Biochemist: The target is a DNA-packaging protein: MAETSNIDKIIADLGANYKDDKEVLSEILEEVSSIASDISNRQKEDIKLFPYIKKATKAIYLSRGAEGLTNRNEGSISTSFEDIIEKLRNDIIKSGLRRIK

The starting nanobody, numbered sequentially along its chain, is: EVQLVESGGGLVQPGGSLRLSCTTSTSSFSRYLMGWYRQAPGKQRELVASILPSGITKYADSMKGRFTISRDNARNTVFLEMNNLTTEDTAVYYCNAKRYTGDSGVYDYWGQGTQVTVSS

Structure prediction before any mutation:
């Protein structure tokens, strides 16, 4: 039985208008998955990580200002990669998903 | 231990361009989130641009598309190309390397900085 892939789940969350960005979203997804694996000591394919990986992947994609999604009226409002990844780290630790070694 | 060495700063006229480089001492460079920060006299250090290990980039909103961050993982080097410089860009520019882990700390390394002065 074919499962909906993680990238397809992210595109479904964002909407069909973003399916042309699948390549860049896949790059970000792989990056965030690797970071989450390093934080948790779990395999990056671990299904328990995916809710956090998905949230961070979307945040990184949208924070780039890609396709005009960054608000121009708020001026200096910006979420850095550092802030997004720190939140990812905190969420993983707070959820008890970190394995020791 | 990671050492970061910035270079390429200097004196430039308004409207000019500079290219900063930051070379690292670590063979694990490709695992680090790299960033450029700057600090003008009397101001707090601020993020200029970040680049993920994969090459995905983000810029602070105030840069207005004038700066380009890039990395060469084979040479353990990150770059910042700065164009259309103004006197407001005068600052010490710092290279930063971060790696996030699940232990009690984030690996977080800084270079000593390179001075950029934009003056007519």
């Amino acid at each position: 039985m074919a499962e909906t892939s993680n990238i397809d789940k992210i595109i479904a969350d964002l909407g069909a208008n973003y399916k042309d960005d699948k390549e860049v979203l896949s790059e970000i997804l792989e990056e965030v998955s690797s970071i989450a694996s390093d934080i948790s000591n779990r395999q990056k394919e671990d299904i328990k990580l995916f809710p956090y990986i998905k949230k961070a992947t979307k945040a990184i994609y949208l924070s780039r200002g890609a396709e005009g999604l960054t608000n121009r009226n708020e001026g200096s409002i910006s979420t850095s990669f550092e802030d997004i990844i720190e939140k990812l780290r905190n969420d993983i630790i707070k959820s008890g998903l970190r394995r020791i070694k | 231990e990671v050492q970061l060495v910035e270079s390429g700063g200097g004196l430039v006229q308004p409207g000019g361009s500079l290219r900063l480089s930051c070379t690292t001492s670590t063979s694990s460079f490709s695992r680090y989130l790299m960033g450029w920060y700057r600090q003008a006299p009397g101001k707090q250090r601020e993020l200029v641009a970040s680049i993920l290990p994969s090459g995905i980039t983000k810029y602070a909103d105030s840069m207005k598309g004038r700066f380009t961050i890039s990395r060469d993982n084979a040479r353990n080097t990150v770059f910042l190309e700065m164009n259309n410089l103004t006197t407001e860009d005068t600052a010490v520019y710092y290279c930063n390397a971060k790696r996030y882990t699940g232990d009690s700390g984030v690996y977080d390394y800084w270079g000593q900085g390179t001075q950029v002065t934009v003056s007519s």

All structures and binding effects here are computed rather than measured.

The first mutant is S104→G, in the binder's CDR3, where serine only grazes target R89. What happens?

Structural biologist: It is predicted to be strongly deleterious, with no reliable pose. So faint a contact hardly explains that, but glycine may make the loop too flexible.

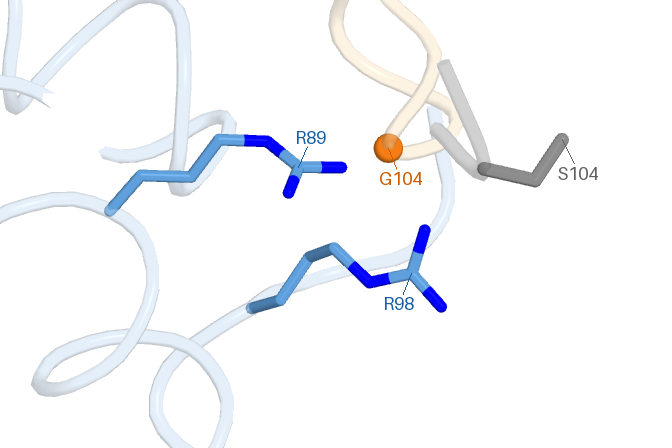
S104→G overlaid on the earlier pose near target R89 and R98, with old side chains gray, new ones orange and target residues blue. In every panel, a dashed line is a polar contact in that particular model; the text counts only contacts that most of the models share.

Biochemist: What about L52→W, K58→R and T101→R? In CDR2, L52 packs against target E31 and F81, while K58 touches S63, S80 and F81 and hydrogen-bonds to S78 and the S63 backbone. In CDR3, the T101 backbone bonds to target R89.

Structural biologist: The model expects sharply diminished binding and finds no convincing pose. All three side chains grow, so crowding is plausible, though none can be singled out.

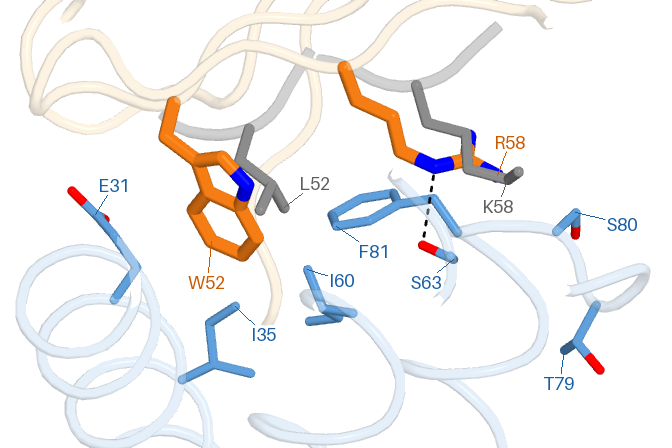
K58→R and L52→W near target E31, S63, S80 and F81.

Biochemist: And P53→H alone? That CDR2 proline rests against target E31.

Structural biologist: This is predicted to be beneficial and becomes the working design. H53 hydrogen-bonds to E31 through its backbone, which may help here, since proline has no amide hydrogen to donate. Binder D103 also trades its backbone bond to target R89 for a salt bridge with R98.

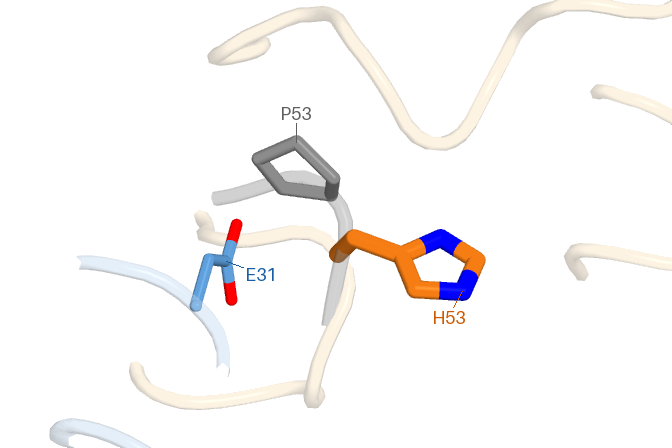
P53→H beside target E31.

Biochemist: Next come I56→L and D103→Y. In CDR2, I56 packs on target I28 and R64, and in CDR3, D103 has that salt bridge.

Structural biologist: By the model, this mutant is much less likely to bind. L56 adds target F81 and Y103 meets I100, but the salt bridge goes and the pose shifts. Binder K58 loses its bond to target S63, and binder Y100 leaves E86. The shift may cost more than the new packing repays.

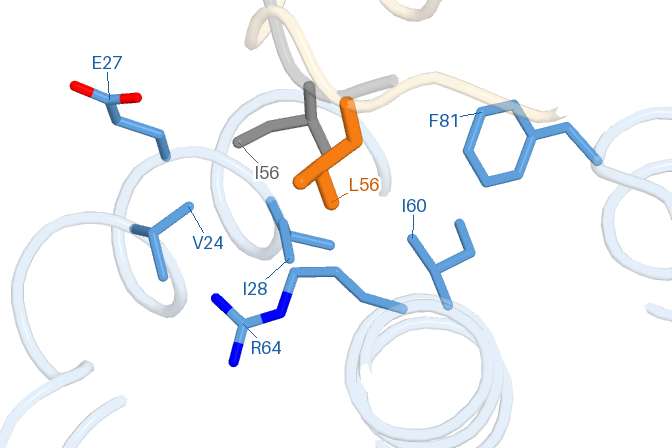
I56→L among target I28, R64 and F81.

Biochemist: How about R31→K, L52→Y and S54→G? Binder R31, in CDR1, forms a salt bridge with target D38. L52 lies against target E31 and F81, and S54 bonds to E31 through both backbone and side chain.

Structural biologist: The combination is predicted to be very harmful, leaving no dependable pose. Lysine's shorter reach, tyrosine's bulk or glycine's flexibility could each contribute.

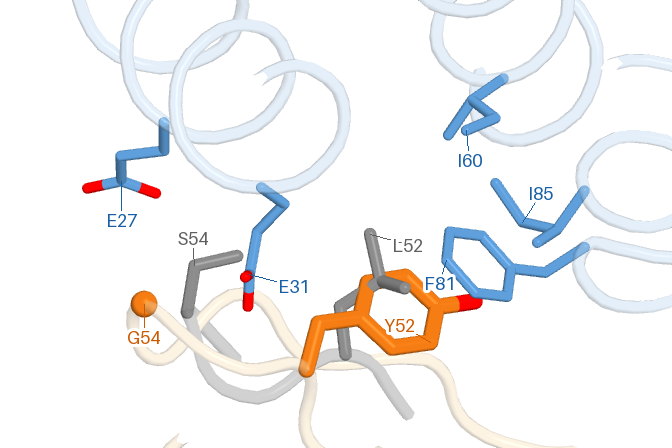
L52→Y and S54→G near target E27, E31 and F81.

Biochemist: Take L52→H, T101→A and G102→T. L52 has the same partners, T101 has its backbone bond to target R89, and G102 brushes D38, I39, R89, I93 and R98.

Structural biologist: Predicted binding drops steeply, and the model cannot place the nanobody confidently. Threonine may not fit where glycine passes so near the target, but the other substitutions are suspects too.

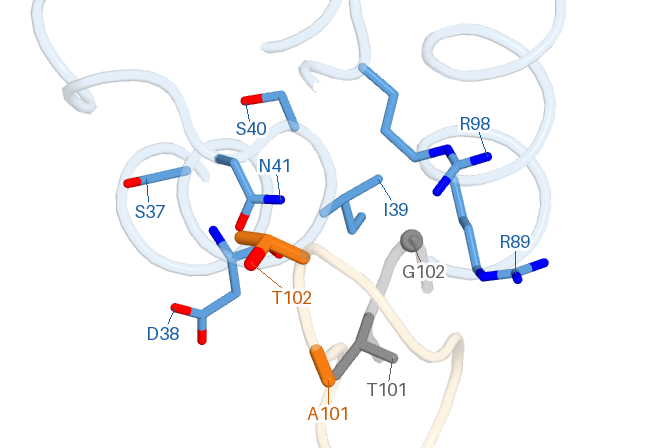
G102→T and T101→A overlaid on the earlier pose near target D38, I39, R89 and R98.

Biochemist: What of Y100→F with D103→Y? Y100 packs against target I39, I85 and E86, and D103 pairs with R98.

Structural biologist: They are predicted to boost binding, and both enter the working design. F100 contacts target E82, I85, E86 and R89, while Y103 lies against R98 and I100. Binder K98 gains a salt bridge with target E82, although binder S50 loses its bond there. Dropping the hydroxyl may suit the greasy surface around I85. Since D103→Y also appears in an unfavorable mutant, its effect seems to depend on its partners.

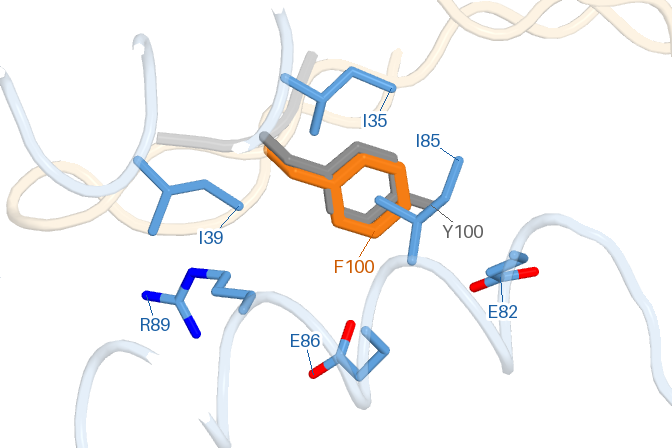
Y100→F among target I39, E82, I85, E86 and R89.

Biochemist: Now S54→L, T57→P and S104→E. S54 hydrogen-bonds to target E31, the T57 backbone bonds to R64, and S104 has no stable contact.

Structural biologist: This set is predicted to be helpful, so all three carry forward. L54 keeps the backbone bond and packs on target E30 and E31, probably against the glutamates' hydrocarbon stems. P57 only skims F81, and E104 has no steady partner. Binder H53 engages target E31 more fully, and binder R99 gains a salt bridge with D38. The credit cannot be divided yet.

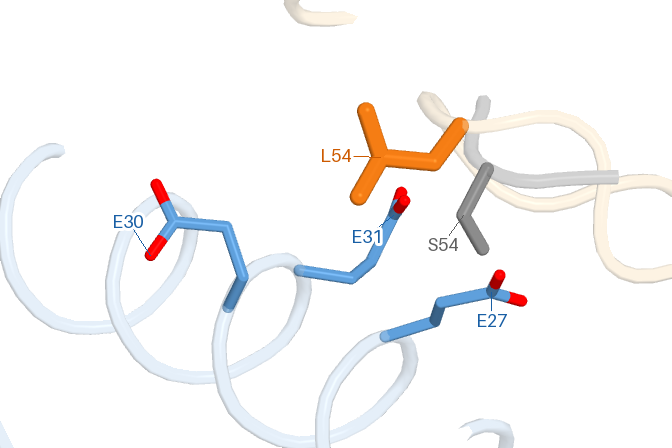
S54→L beside target E27, E30 and E31.

Biochemist: Suppose we revert two positions, with H53→P and P57→T. H53 now hydrogen-bonds to target E31 and packs on E31 and I35, while P57 skims F81.

Structural biologist: That is predicted to be highly deleterious, and no trustworthy pose emerges. Losing histidine's bonds to E31 may matter in this setting, though this mutant cannot separate the two changes.

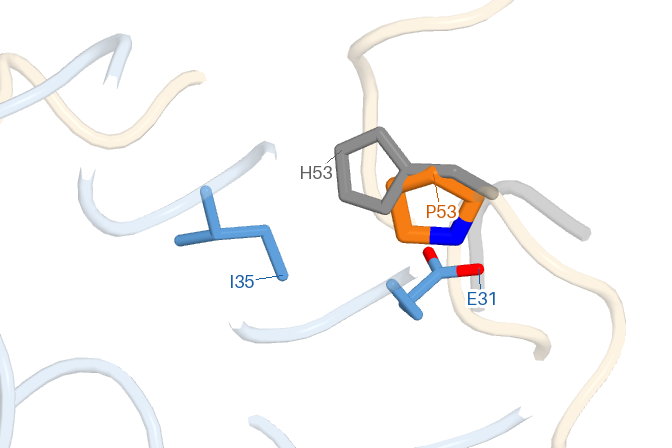
H53→P overlaid on the earlier pose near target E31 and I35.

Biochemist: Then what does P57→T do alone, replacing just that light touch on target F81?

Structural biologist: It is predicted to be neutral, and the working design keeps proline. T57 recovers its backbone bond to target R64, and binder S50 packs on F81, without evident benefit. That implicates H53→P in the previous loss, at least in that background.

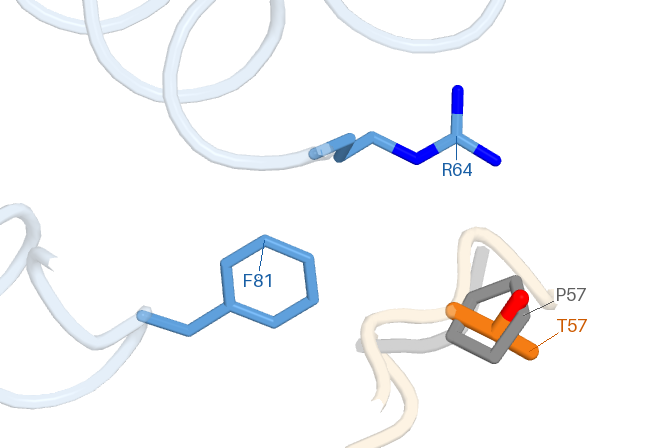
P57→T near target R64 and F81.

Biochemist: Consider H53→P, I56→L and Y107→L. H53 contacts target E31 and I35, I56 packs on E27, I28 and R64, and Y107, in CDR3, has no lasting contact.

Structural biologist: The model rates this mutant far less likely to bind and offers no firm pose. Histidine's bonds are again removed, and Y107 might support the loop's shape, but the cause is unresolved.

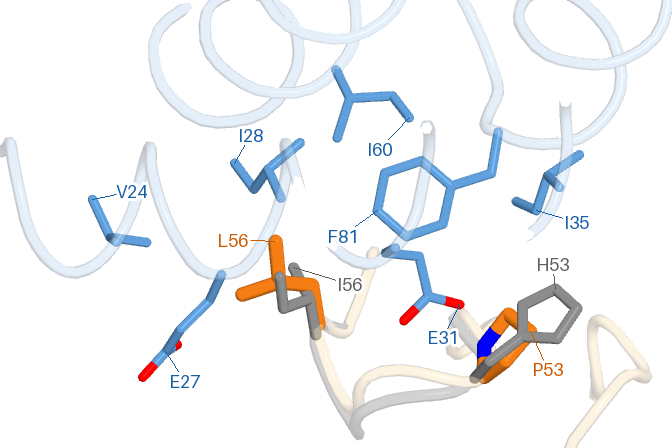
I56→L and H53→P overlaid on the earlier pose near target E27, I28, E31 and I35.

Biochemist: And H53→P and I56→L with K58→Q? The first two start from the same contacts, while K58 touches target S63 and F81 and bonds to the S63 backbone.

Structural biologist: Here the prediction is beneficial, and this becomes the working design. P53 packs on target I35. L56 packs on E31 and F81, and its backbone bonds to E31, perhaps making up for histidine. Q58 lies against S80 and F81, with a hydrogen bond to the F81 backbone that suits its amide. Compared with the previous mutant, the difference could come from gaining glutamine, keeping Y107, or both.

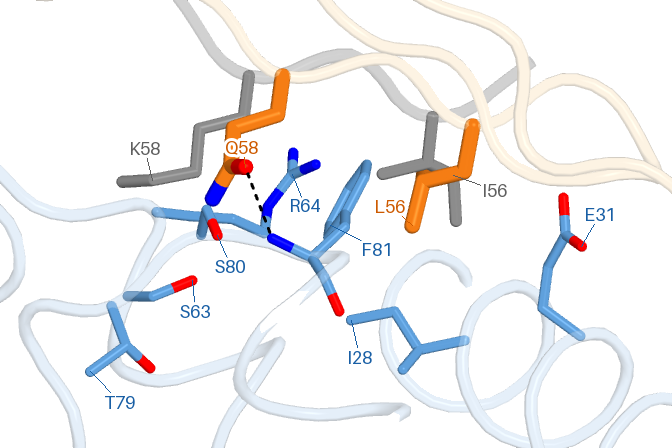
I56→L and K58→Q near target E31, S63, S80 and F81.

Biochemist: What follows from L52→K and Y103→D? L52 sits against target E31 and F81, and Y103 against R98 and I100.

Structural biologist: Binding is predicted to diminish greatly, with no credible pose. Both swaps put a charge where a side chain was packing, which may be costly despite the opposite charges nearby.

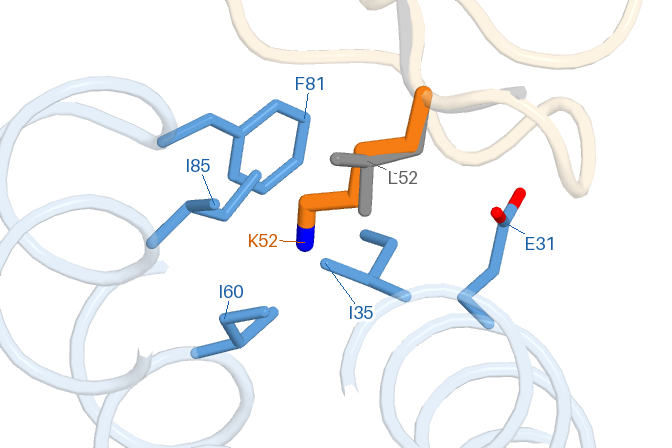
L52→K overlaid on the earlier pose near target E31, I35 and F81.

Biochemist: How does binder R31→N fare? The arginine makes its salt bridge with target D38.

Structural biologist: This single substitution is predicted to be severely harmful, and the pose becomes uncertain. Asparagine is short and uncharged, so it presumably cannot replace that ion pair.

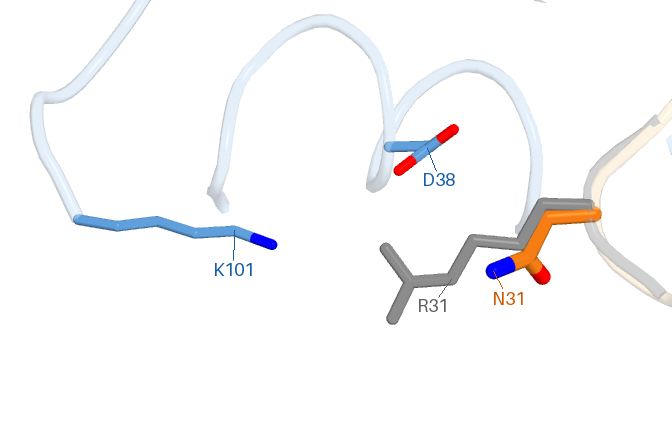
R31→N overlaid on the earlier pose near target D38 and K101.

Biochemist: And R31→F, replacing the same partner of target D38?

Structural biologist: It too is predicted to be strongly deleterious, without a settled pose. Neither an amide nor an aromatic ring stands in for arginine, suggesting that its charge and reach matter.

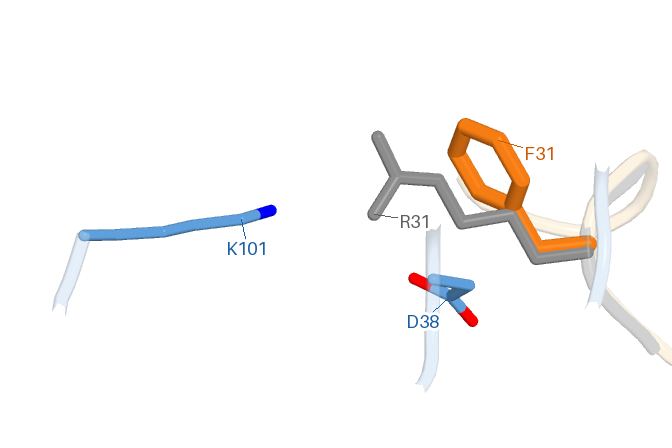
R31→F overlaid on the earlier pose near target D38 and K101.

Biochemist: What about Y59→L, at a CDR2 position without steady target contact?

Structural biologist: The change is predicted to be harmless but no help, so the working design stays. Leucine makes no steady contact either, which probably explains the tolerance.

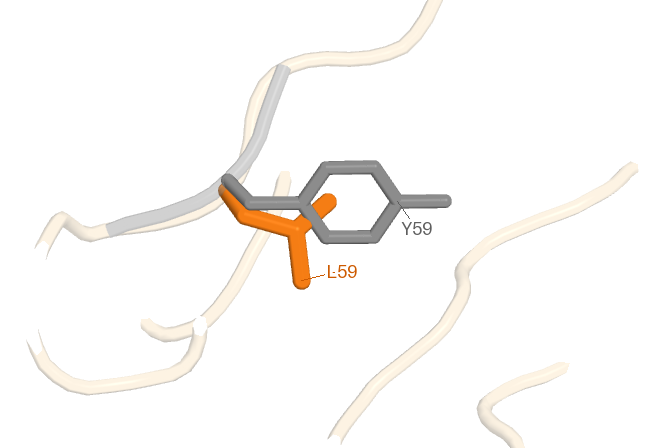
Y59→L, with no target residue close enough to draw.

Biochemist: And R99→N with T101→H? R99 forms a salt bridge with target D38, and the T101 backbone bonds to R89.

Structural biologist: The model finds this mutant less likely to bind. N99 has no stable contact, while H101 packs on target S34, I35 and D38 and hydrogen-bonds to D38. The pose shifts, rearranging CDR2 contacts. The new hydrogen bond may be poor compensation for the two lost interactions.

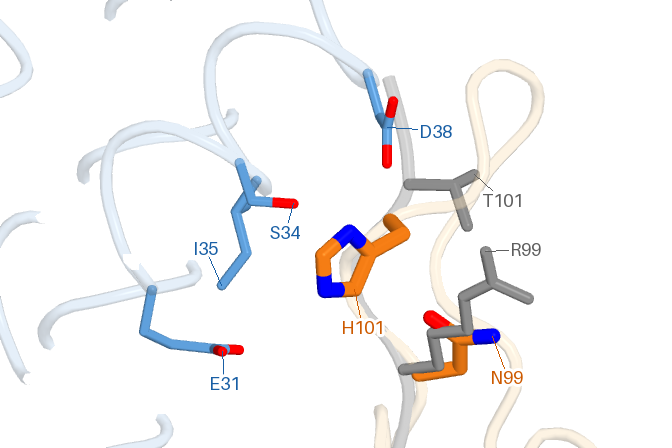
T101→H and R99→N near target S34, I35 and D38, with the old binder overlaid on the new pose.

Biochemist: Which design comes out best overall?

Structural biologist: The working design carrying S54→L, I56→L, T57→P, K58→Q, Y100→F, D103→Y and S104→E, with proline restored at 53. It has a confidently modelled interface and is predicted to bind far better than the start: EVQLVESGGGLVQPGGSLRLSCTTSTSSFSRYLMGWYRQAPGKQRELVASILPLGLPQYADSMKGRFTISRDNARNTVFLEMNNLTTEDTAVYYCNAKRFTGYEGVYDYWGQGTQVTVSS

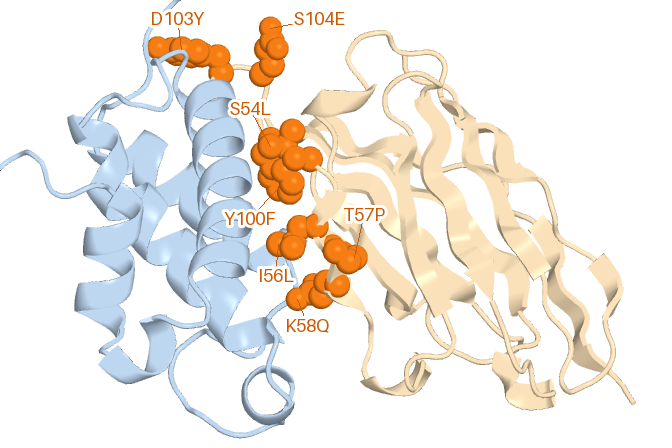
The final complex, with the target pale blue, the binder pale orange and side chains that differ from the start as orange spheres.

Biochemist: So what does this target want from a binder?

Structural biologist: The predictions favor positive side chains facing its acidic residues: binder R31 and R99 at target D38, and binder K98 at target E82. The evidence is clearest for R31, which is tested alone.

They also favor hydrophobic packing. Binder leucines 33, 52, 54 and 56 cover the surface around target E31 and F81, with Q58 bonding to the F81 backbone. In CDR3, aromatic F100 lies against target I39 and I85, and Y103 against target R98 and I100. Backbone hydrogen bonds complete the interface, from binder 54 to 56 to target E31, and from T101 and G102 to target R89, I39 and R98.

The predictions argue against an uncharged residue at binder 31 or glycine at 104. Replacing L52, T101 or G102 also looks risky, though those changes are only seen in combinations. Binder 57 and 59 tolerate the swaps tried, while choices at 53, 56 and 103 are best judged together with the substitutions that accompany them.